# Shaping a nanobody against a streptococcal protease

The target is a putative zinc-dependent protease from Streptococcus, possibly a single domain of it: MNKKIIFKKNQASKFAYFSLMFVAGTSIEQVNELGFSHLIEHLLIRAGNEQSLNELFDMNGAAIKGETSRDYINLSGYCLAEDFNKIFKILISRIFNLSITEDELLREKKIVLIELNQYENSKKSINDNRVIFKNSSWSIDIIGTRGNIEYVSLETIYKFYIKNSIKI

The starting binder is a nanobody: DVQLVESGGGLVQAGGSLRLSCAASGFTDSHPIMYWGRQAPGKGREWVSGISWPNDQAAYASSVKGRFTISRDNAKNTLYLQMNNLKPEDTALYYCAKEVDVKSGFDYWGQGTQVTVSS

The two are predicted to dock like this:
């Protein structure tokens, strides 16, 4: 599975819009790796020793968000067109040089476990009424299992991140 | 078979630099995951830095970010770790590893090279 970066720019607009798509979503996860792509998406956006990626974007008048599906992780957003080269350099530097603290990993695990609890509560209601979810962040094959998320080490996340950047 | 041989370790004063090398042989396919680990006396093994092939996507332990740089020379099949601004807590046996492309998840490890940082 190859990693692809897809970039789009609208020359007629005062804004530049971008989408970086990693063709390496949850479909590449082994059973003991369920949830790792989604956790990595959290970490890419929200982790950083001194400043997270979303904080750096906010400080520059830009926005970024992440999305995880079976087939991809997508980082997308916008900035002023005049700022695009600066913003793009920040983005590429962060996603090609991942560095996470244990506290950041613990924090994002807690967030994901809260999402899993919400998914499980919604699933009880869904089982009664057969409601179809459209939000990929809320399915079990995206969110993962409680055990996988709770016990993953930082080393395991790093190895998964490196392994899957190659297989794309 | 995969063989990994580390070199470049030694004794250095705090604030100094060293460049570690890992010569790799026996690879038959793309070998996408190589990394450095270290083990200090009386401590468990610590993952230090890894790099992907062919994109050179890298990850670093937070303790070494900004001081260490991982790189590779594909023509020489060699992995490097440039270590700058060394601290006494960087004293450890440094080893390189390659994750097996087999579903077993086994890693090949080298014998290691000792880095000692004096205060």

The site joins two stretches of the target, roughly I95 to T101 and E155 to I168, each part helix and part loop. Binder A58 and Y60 form backbone hydrogen bonds with the first. Binder I33, Y35, W47 and S52 rest against the second, where binder R45 and D107 form salt bridges with target E155 and K159, respectively.

All structures and binding outcomes here are computed predictions, not measurements. Each candidate makes substitutions in the template, the best binder so far.

## 1. P32L/A58D/E99D

Binder P32 has no steady contact, A58 bonds to the backbone of target F96 and L98, and E99 grazes target K163. Does P32L/A58D/E99D sacrifice binding strength? Yes, predicted strength falls sharply, and the starting design remains the template. No reliable bound arrangement emerges, and no single substitution can be blamed.

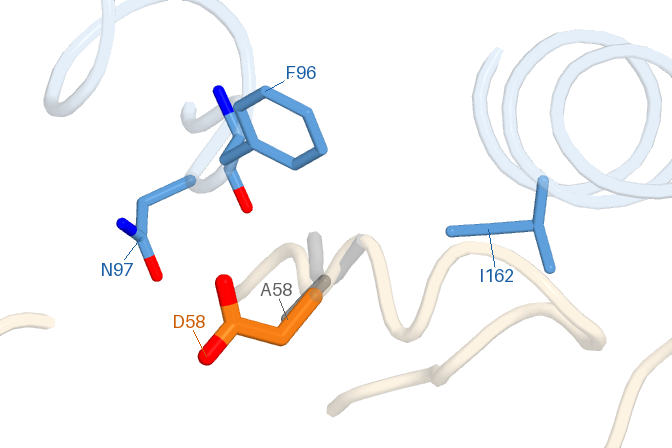
A58D overlaid on the earlier pose near target F96, N97 and I162, with the old side chain gray, the new one orange and target residues blue. Here and below, any dashes link polar atoms that lie close in one sampled model; some don't hold up in repeat predictions, and the text doesn't count them.

## 2. A58K

Binder A58 holds target F96 and L98 through its backbone. How does A58K affect recognition of the target? Predicted recognition improves greatly, and this becomes the template.

K58 keeps the same backbone bonds. Nearby, binder A59 gains contact with target Y161, while binder Q57 loses a hydrogen bond to it. The lysine side chain has no evident partner, so the contacts do not explain so large a gain.

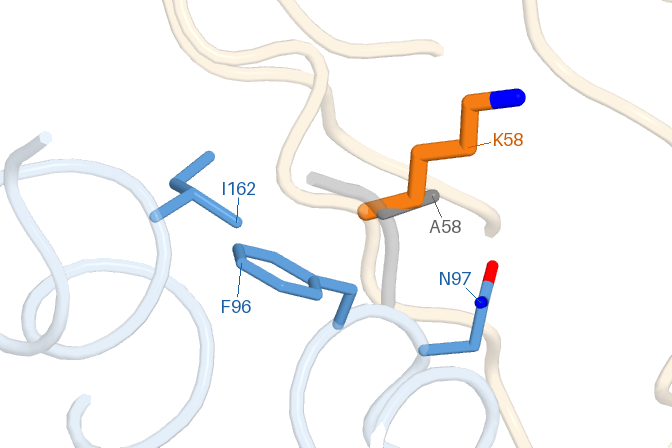
A58K beside target F96, N97 and I162.

## 3. G50W/Q57V/A59F

Binder G50 grazes target I162, Q57 lies against target F96, Y161 and I166, and A59 meets target L98, Y158 and Y161. Would G50W/Q57V/A59F disrupt binding? Yes, modelled binding is severely disrupted, and the template stands. No dependable complex forms. Two new aromatic rings may overcrowd the interface, though neither is tested alone.

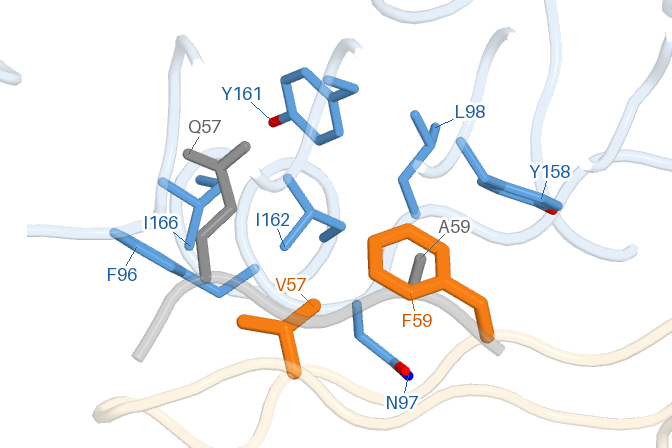
A59F and Q57V among target F96, L98, Y158, Y161 and I166.

## 4. H31N/I33V

In CDR1, H31 has no lasting contact, while I33 rests on target I162 and K163. Is the binder improved by H31N/I33V? It appears not; predicted binding hardly changes, and the template is kept.

The shorter V33 retains only target I162, with which binder S52 gains a hydrogen bond and binder A59 a packing contact. These additions may offset the loss.

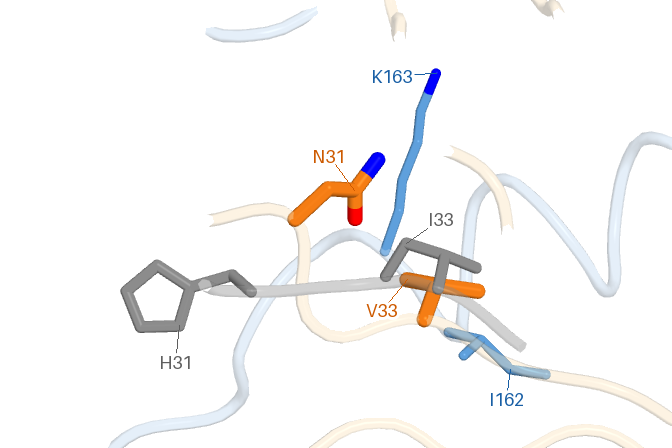
I33V and H31N with target I162 and K163.

## 5. S52N

S52, in CDR2, sits against target I162. Does S52N sacrifice binding strength? Yes, much of the computed strength is lost, so the template stays. The binder has no convincing placement, suggesting that the larger amide fits poorly among this template's neighbouring side chains.

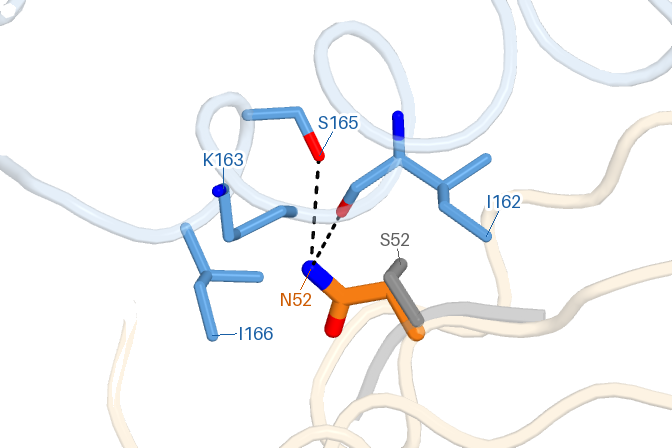
S52N near target I162, K163, S165 and I166.

## 6. Y35K/S52N/K58H

Binder Y35 leans on target K159, S52 meets target I162, and K58 bonds to target F96 and L98. What does Y35K/S52N/K58H do to recognition? Predicted recognition suffers badly, and the template is unchanged.

No trustworthy arrangement appears. S52N already harms this template alone, and a lysine facing target K159 may add charge repulsion.

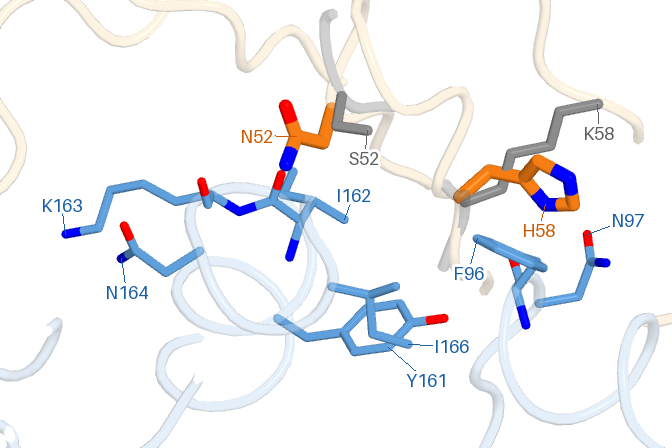
K58H and S52N overlaid on the earlier pose, near target F96, N97, Y161 and I162.

## 7. I33L/Y35L/G50A

Binder I33 touches target I162 and K163, Y35 touches target K159, and G50 just reaches target I162. Would I33L/Y35L/G50A disrupt binding? Yes, binding is expected to be far poorer, and the candidate is dropped.

The binder finds no clear position. Leucine may poorly replace a flat ring against the lysine chain, or alanine may crowd position 50, but these effects cannot be separated.

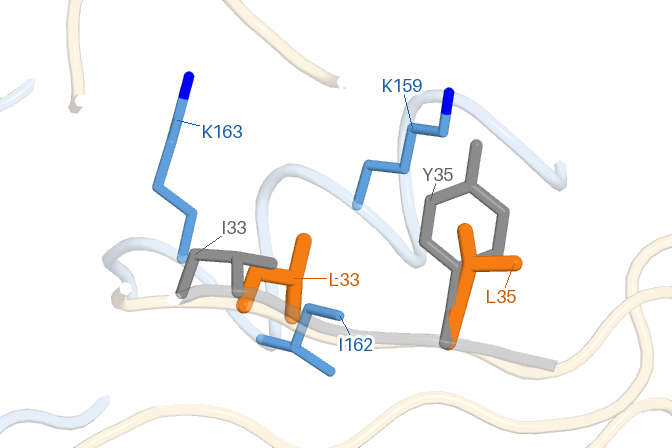
I33L and Y35L overlaid on the earlier pose, beside target K159, I162 and K163.

## 8. S52Y

The binder's small S52 contacts target I162. Is the binder improved by S52Y? It appears not; predicted binding worsens greatly, and the template holds. No reliable complex results, plausibly because a tyrosine ring needs more room than exists at the end of the target helix.

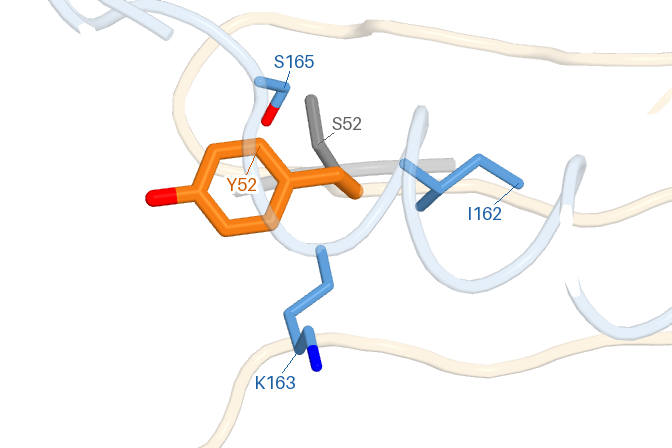
S52Y beside target I162, K163 and S165.

## 9. N55L/D107Q

Binder N55 has no steady partner, while D107, in CDR3, pairs with target K159. Does N55L/D107Q sacrifice binding strength? Yes, modelled strength drops steeply, and neither substitution is kept.

The binder's placement becomes uncertain. Neutral glutamine cannot form the salt bridge, which is a plausible cause, although N55L may contribute.

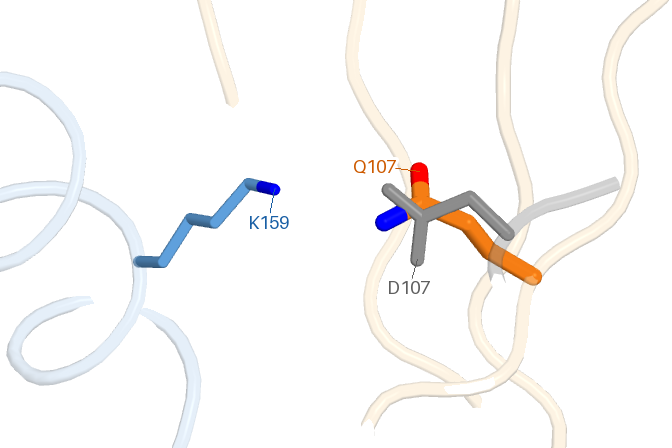
D107Q overlaid on the earlier pose, next to target K159.

## 10. P54I

P54, in CDR2, makes no sustained target contact. How does P54I affect recognition? Computed recognition suffers heavily, so the template remains.

I54 reaches target K167, and binder S52 and Q57 gain hydrogen bonds. However, S52 loses its packing against target I162, and binder A59 its packing against target Y161. Removing proline may shift this version of the loop, trading nonpolar packing for less useful polar contacts.

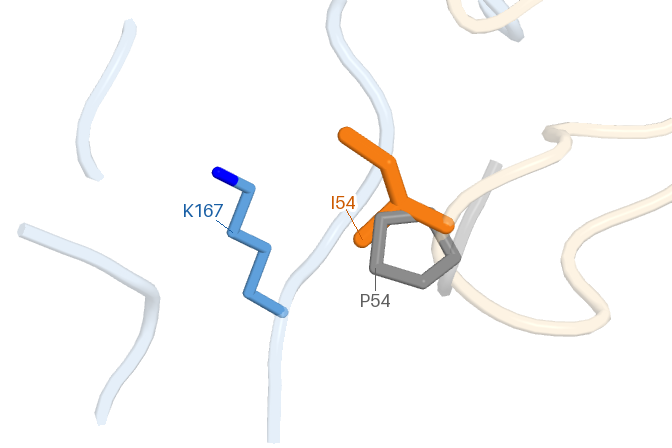
P54I beside target K167.

## 11. I33Q

Binder I33 lies against target I162 and K163. Would I33Q disrupt binding? No, predicted binding looks undisturbed, and the template is retained.

Q33 keeps both contacts, suggesting that its methylene groups can stand in for isoleucine. Binder D107 also comes near the like-charged target E155, with no evident net cost.

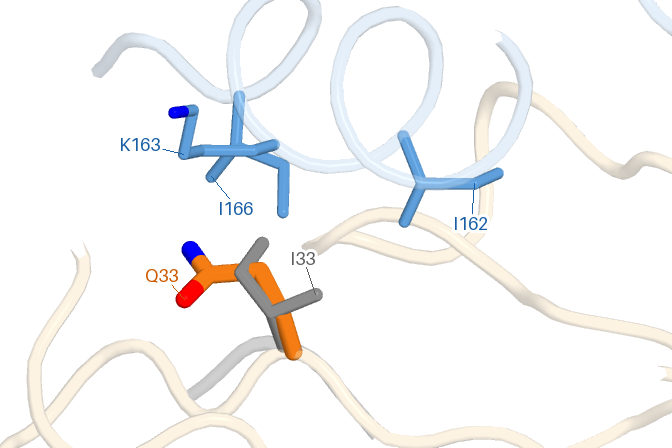
I33Q with target I162, K163 and I166.

## 12. H31N/S52N/Q57V

Binder H31 has no steady contact, and S52 touches target I162. Binder Q57 meets target F96, Y161 and I166, hydrogen bonding to the Y161 backbone. Is the binder improved by H31N/S52N/Q57V? It appears so; predicted binding is better, and this becomes the template.

N52 rests on target I162 and hydrogen bonds to its backbone. V57 settles against target F96, Y161, I162 and S165, a largely nonpolar patch suited to valine, while binder A59 loses contact with Y161. N31 has no steady partner. Since S52N alone is harmful, the shorter side chain at 57 may make room for it, though a role for H31N is not excluded.

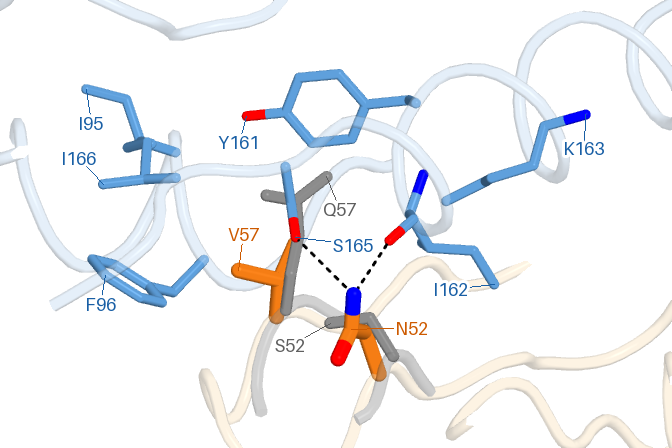
Q57V and S52N among target F96, Y161, I162, S165 and I166.

## 13. G50I

Binder G50 only brushes target I162. Does G50I sacrifice binding strength? Yes, expected strength falls a long way, and the template keeps glycine.

No credible complex emerges. Candidates carrying tryptophan or alanine here also fare badly, so this position probably leaves little space for a side chain.

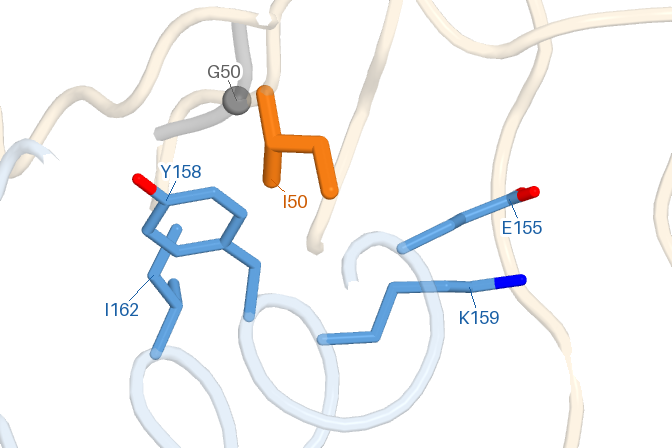
G50I facing target E155, Y158, K159 and I162.

## 14. N55E/A59L

Binder N55 now hydrogen bonds to target S165 and the I166 backbone, while A59 sits against target L98 and Y158. What does N55E/A59L do to recognition? Modelled recognition is much worse, and the template stands.

No dependable arrangement is found. Glutamate lacks asparagine's hydrogen bond donor, and leucine may overfill alanine's space; either could be responsible.

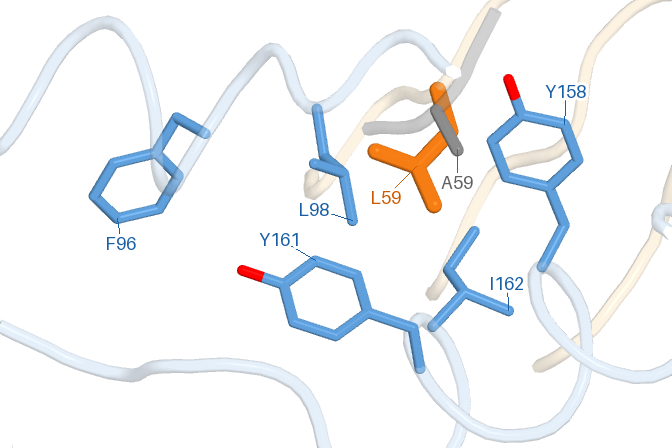
A59L among target F96, L98, Y158, Y161 and I162.

## 15. I33V/P54I

Binder I33 contacts target I162 and K163, while P54 has no regular partner. Would I33V/P54I disrupt binding? No, it enhances predicted binding, and both substitutions enter the template.

V33 keeps both contacts and I54 merely grazes target I168, which does little to explain the gain. P54I is harmful in candidate 10, so its effect seems to depend on its surroundings, which now include binder V33, N52 and V57.

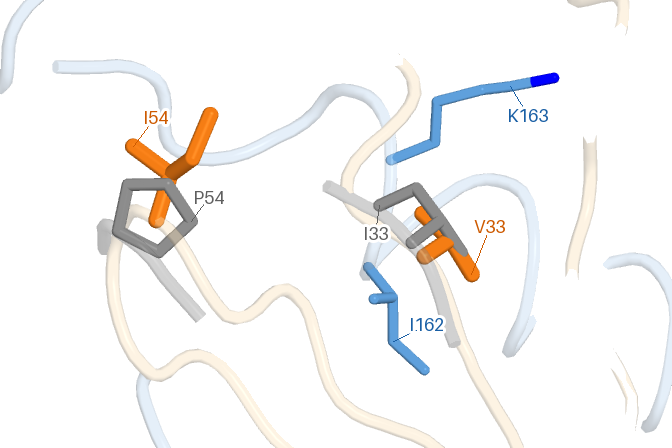
I33V and P54I with target I162 and K163.

## 16. K58T/K103D

Binder K58 bonds to the backbone of target F96 and L98, and K103, in CDR3, has no steady contact. Is the binder improved by K58T/K103D? It appears not; computed binding worsens sharply, and the template stays.

T58 keeps the backbone bonds and adds hydrogen bonds to target F96 and N97, while D103 has no lasting partner. These contacts do not explain the loss. The shift toward negative charge may matter.

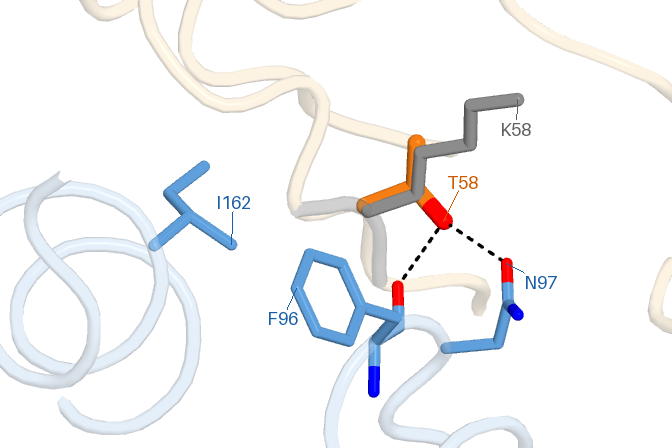
K58T beside target F96, N97 and I162.

## What this target wants from a binder

The best design is candidate 15, which carries H31N/I33V/S52N/P54I/Q57V/A58K and is predicted to bind far better than the start, with a confidently modelled interface: DVQLVESGGGLVQAGGSLRLSCAASGFTDSNPVMYWGRQAPGKGREWVSGINWINDVKAYASSVKGRFTISRDNAKNTLYLQMNNLKPEDTALYYCAKEVDVKSGFDYWGQGTQVTVSS

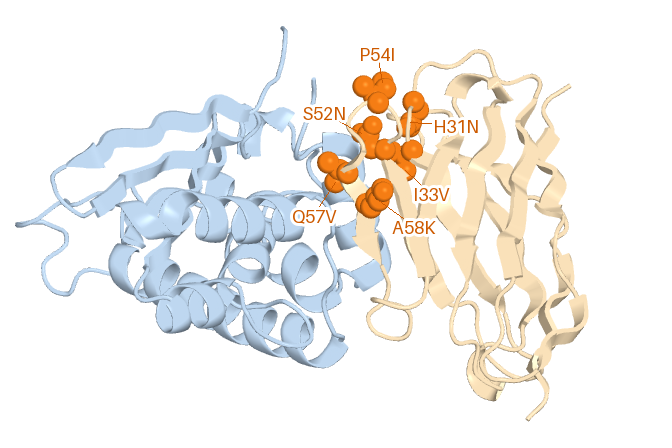
The final complex, with the target pale blue, the binder pale orange and side chains that differ from the start as orange spheres.

The predictions favor a binder whose backbone at 58 and 60 pairs with the target's around F96 and L98. Lysine at 58 is the only substitution shown to help alone. Along the target helix, the favored design keeps Y35 and W47 for packing, and R45 and D107 for salt bridges to target E155 and K159, although binder R45, W47 and Y60 are never varied.

Around target F96, Y161 and I162, the predictions favor compact, nonpolar V57 together with hydrogen-bonding N52, while binder N55 holds the backbone of target I166. Binder position 33 accepts isoleucine, valine or glutamine.

They disfavor a side chain at binder position 50 and an aromatic ring at 52. Less certainly, they disfavor bulk at 59, added negative charge, and replacing Y35 or D107. S52N and P54I are best avoided as lone substitutions, since each appears in an improved design only in combination with others.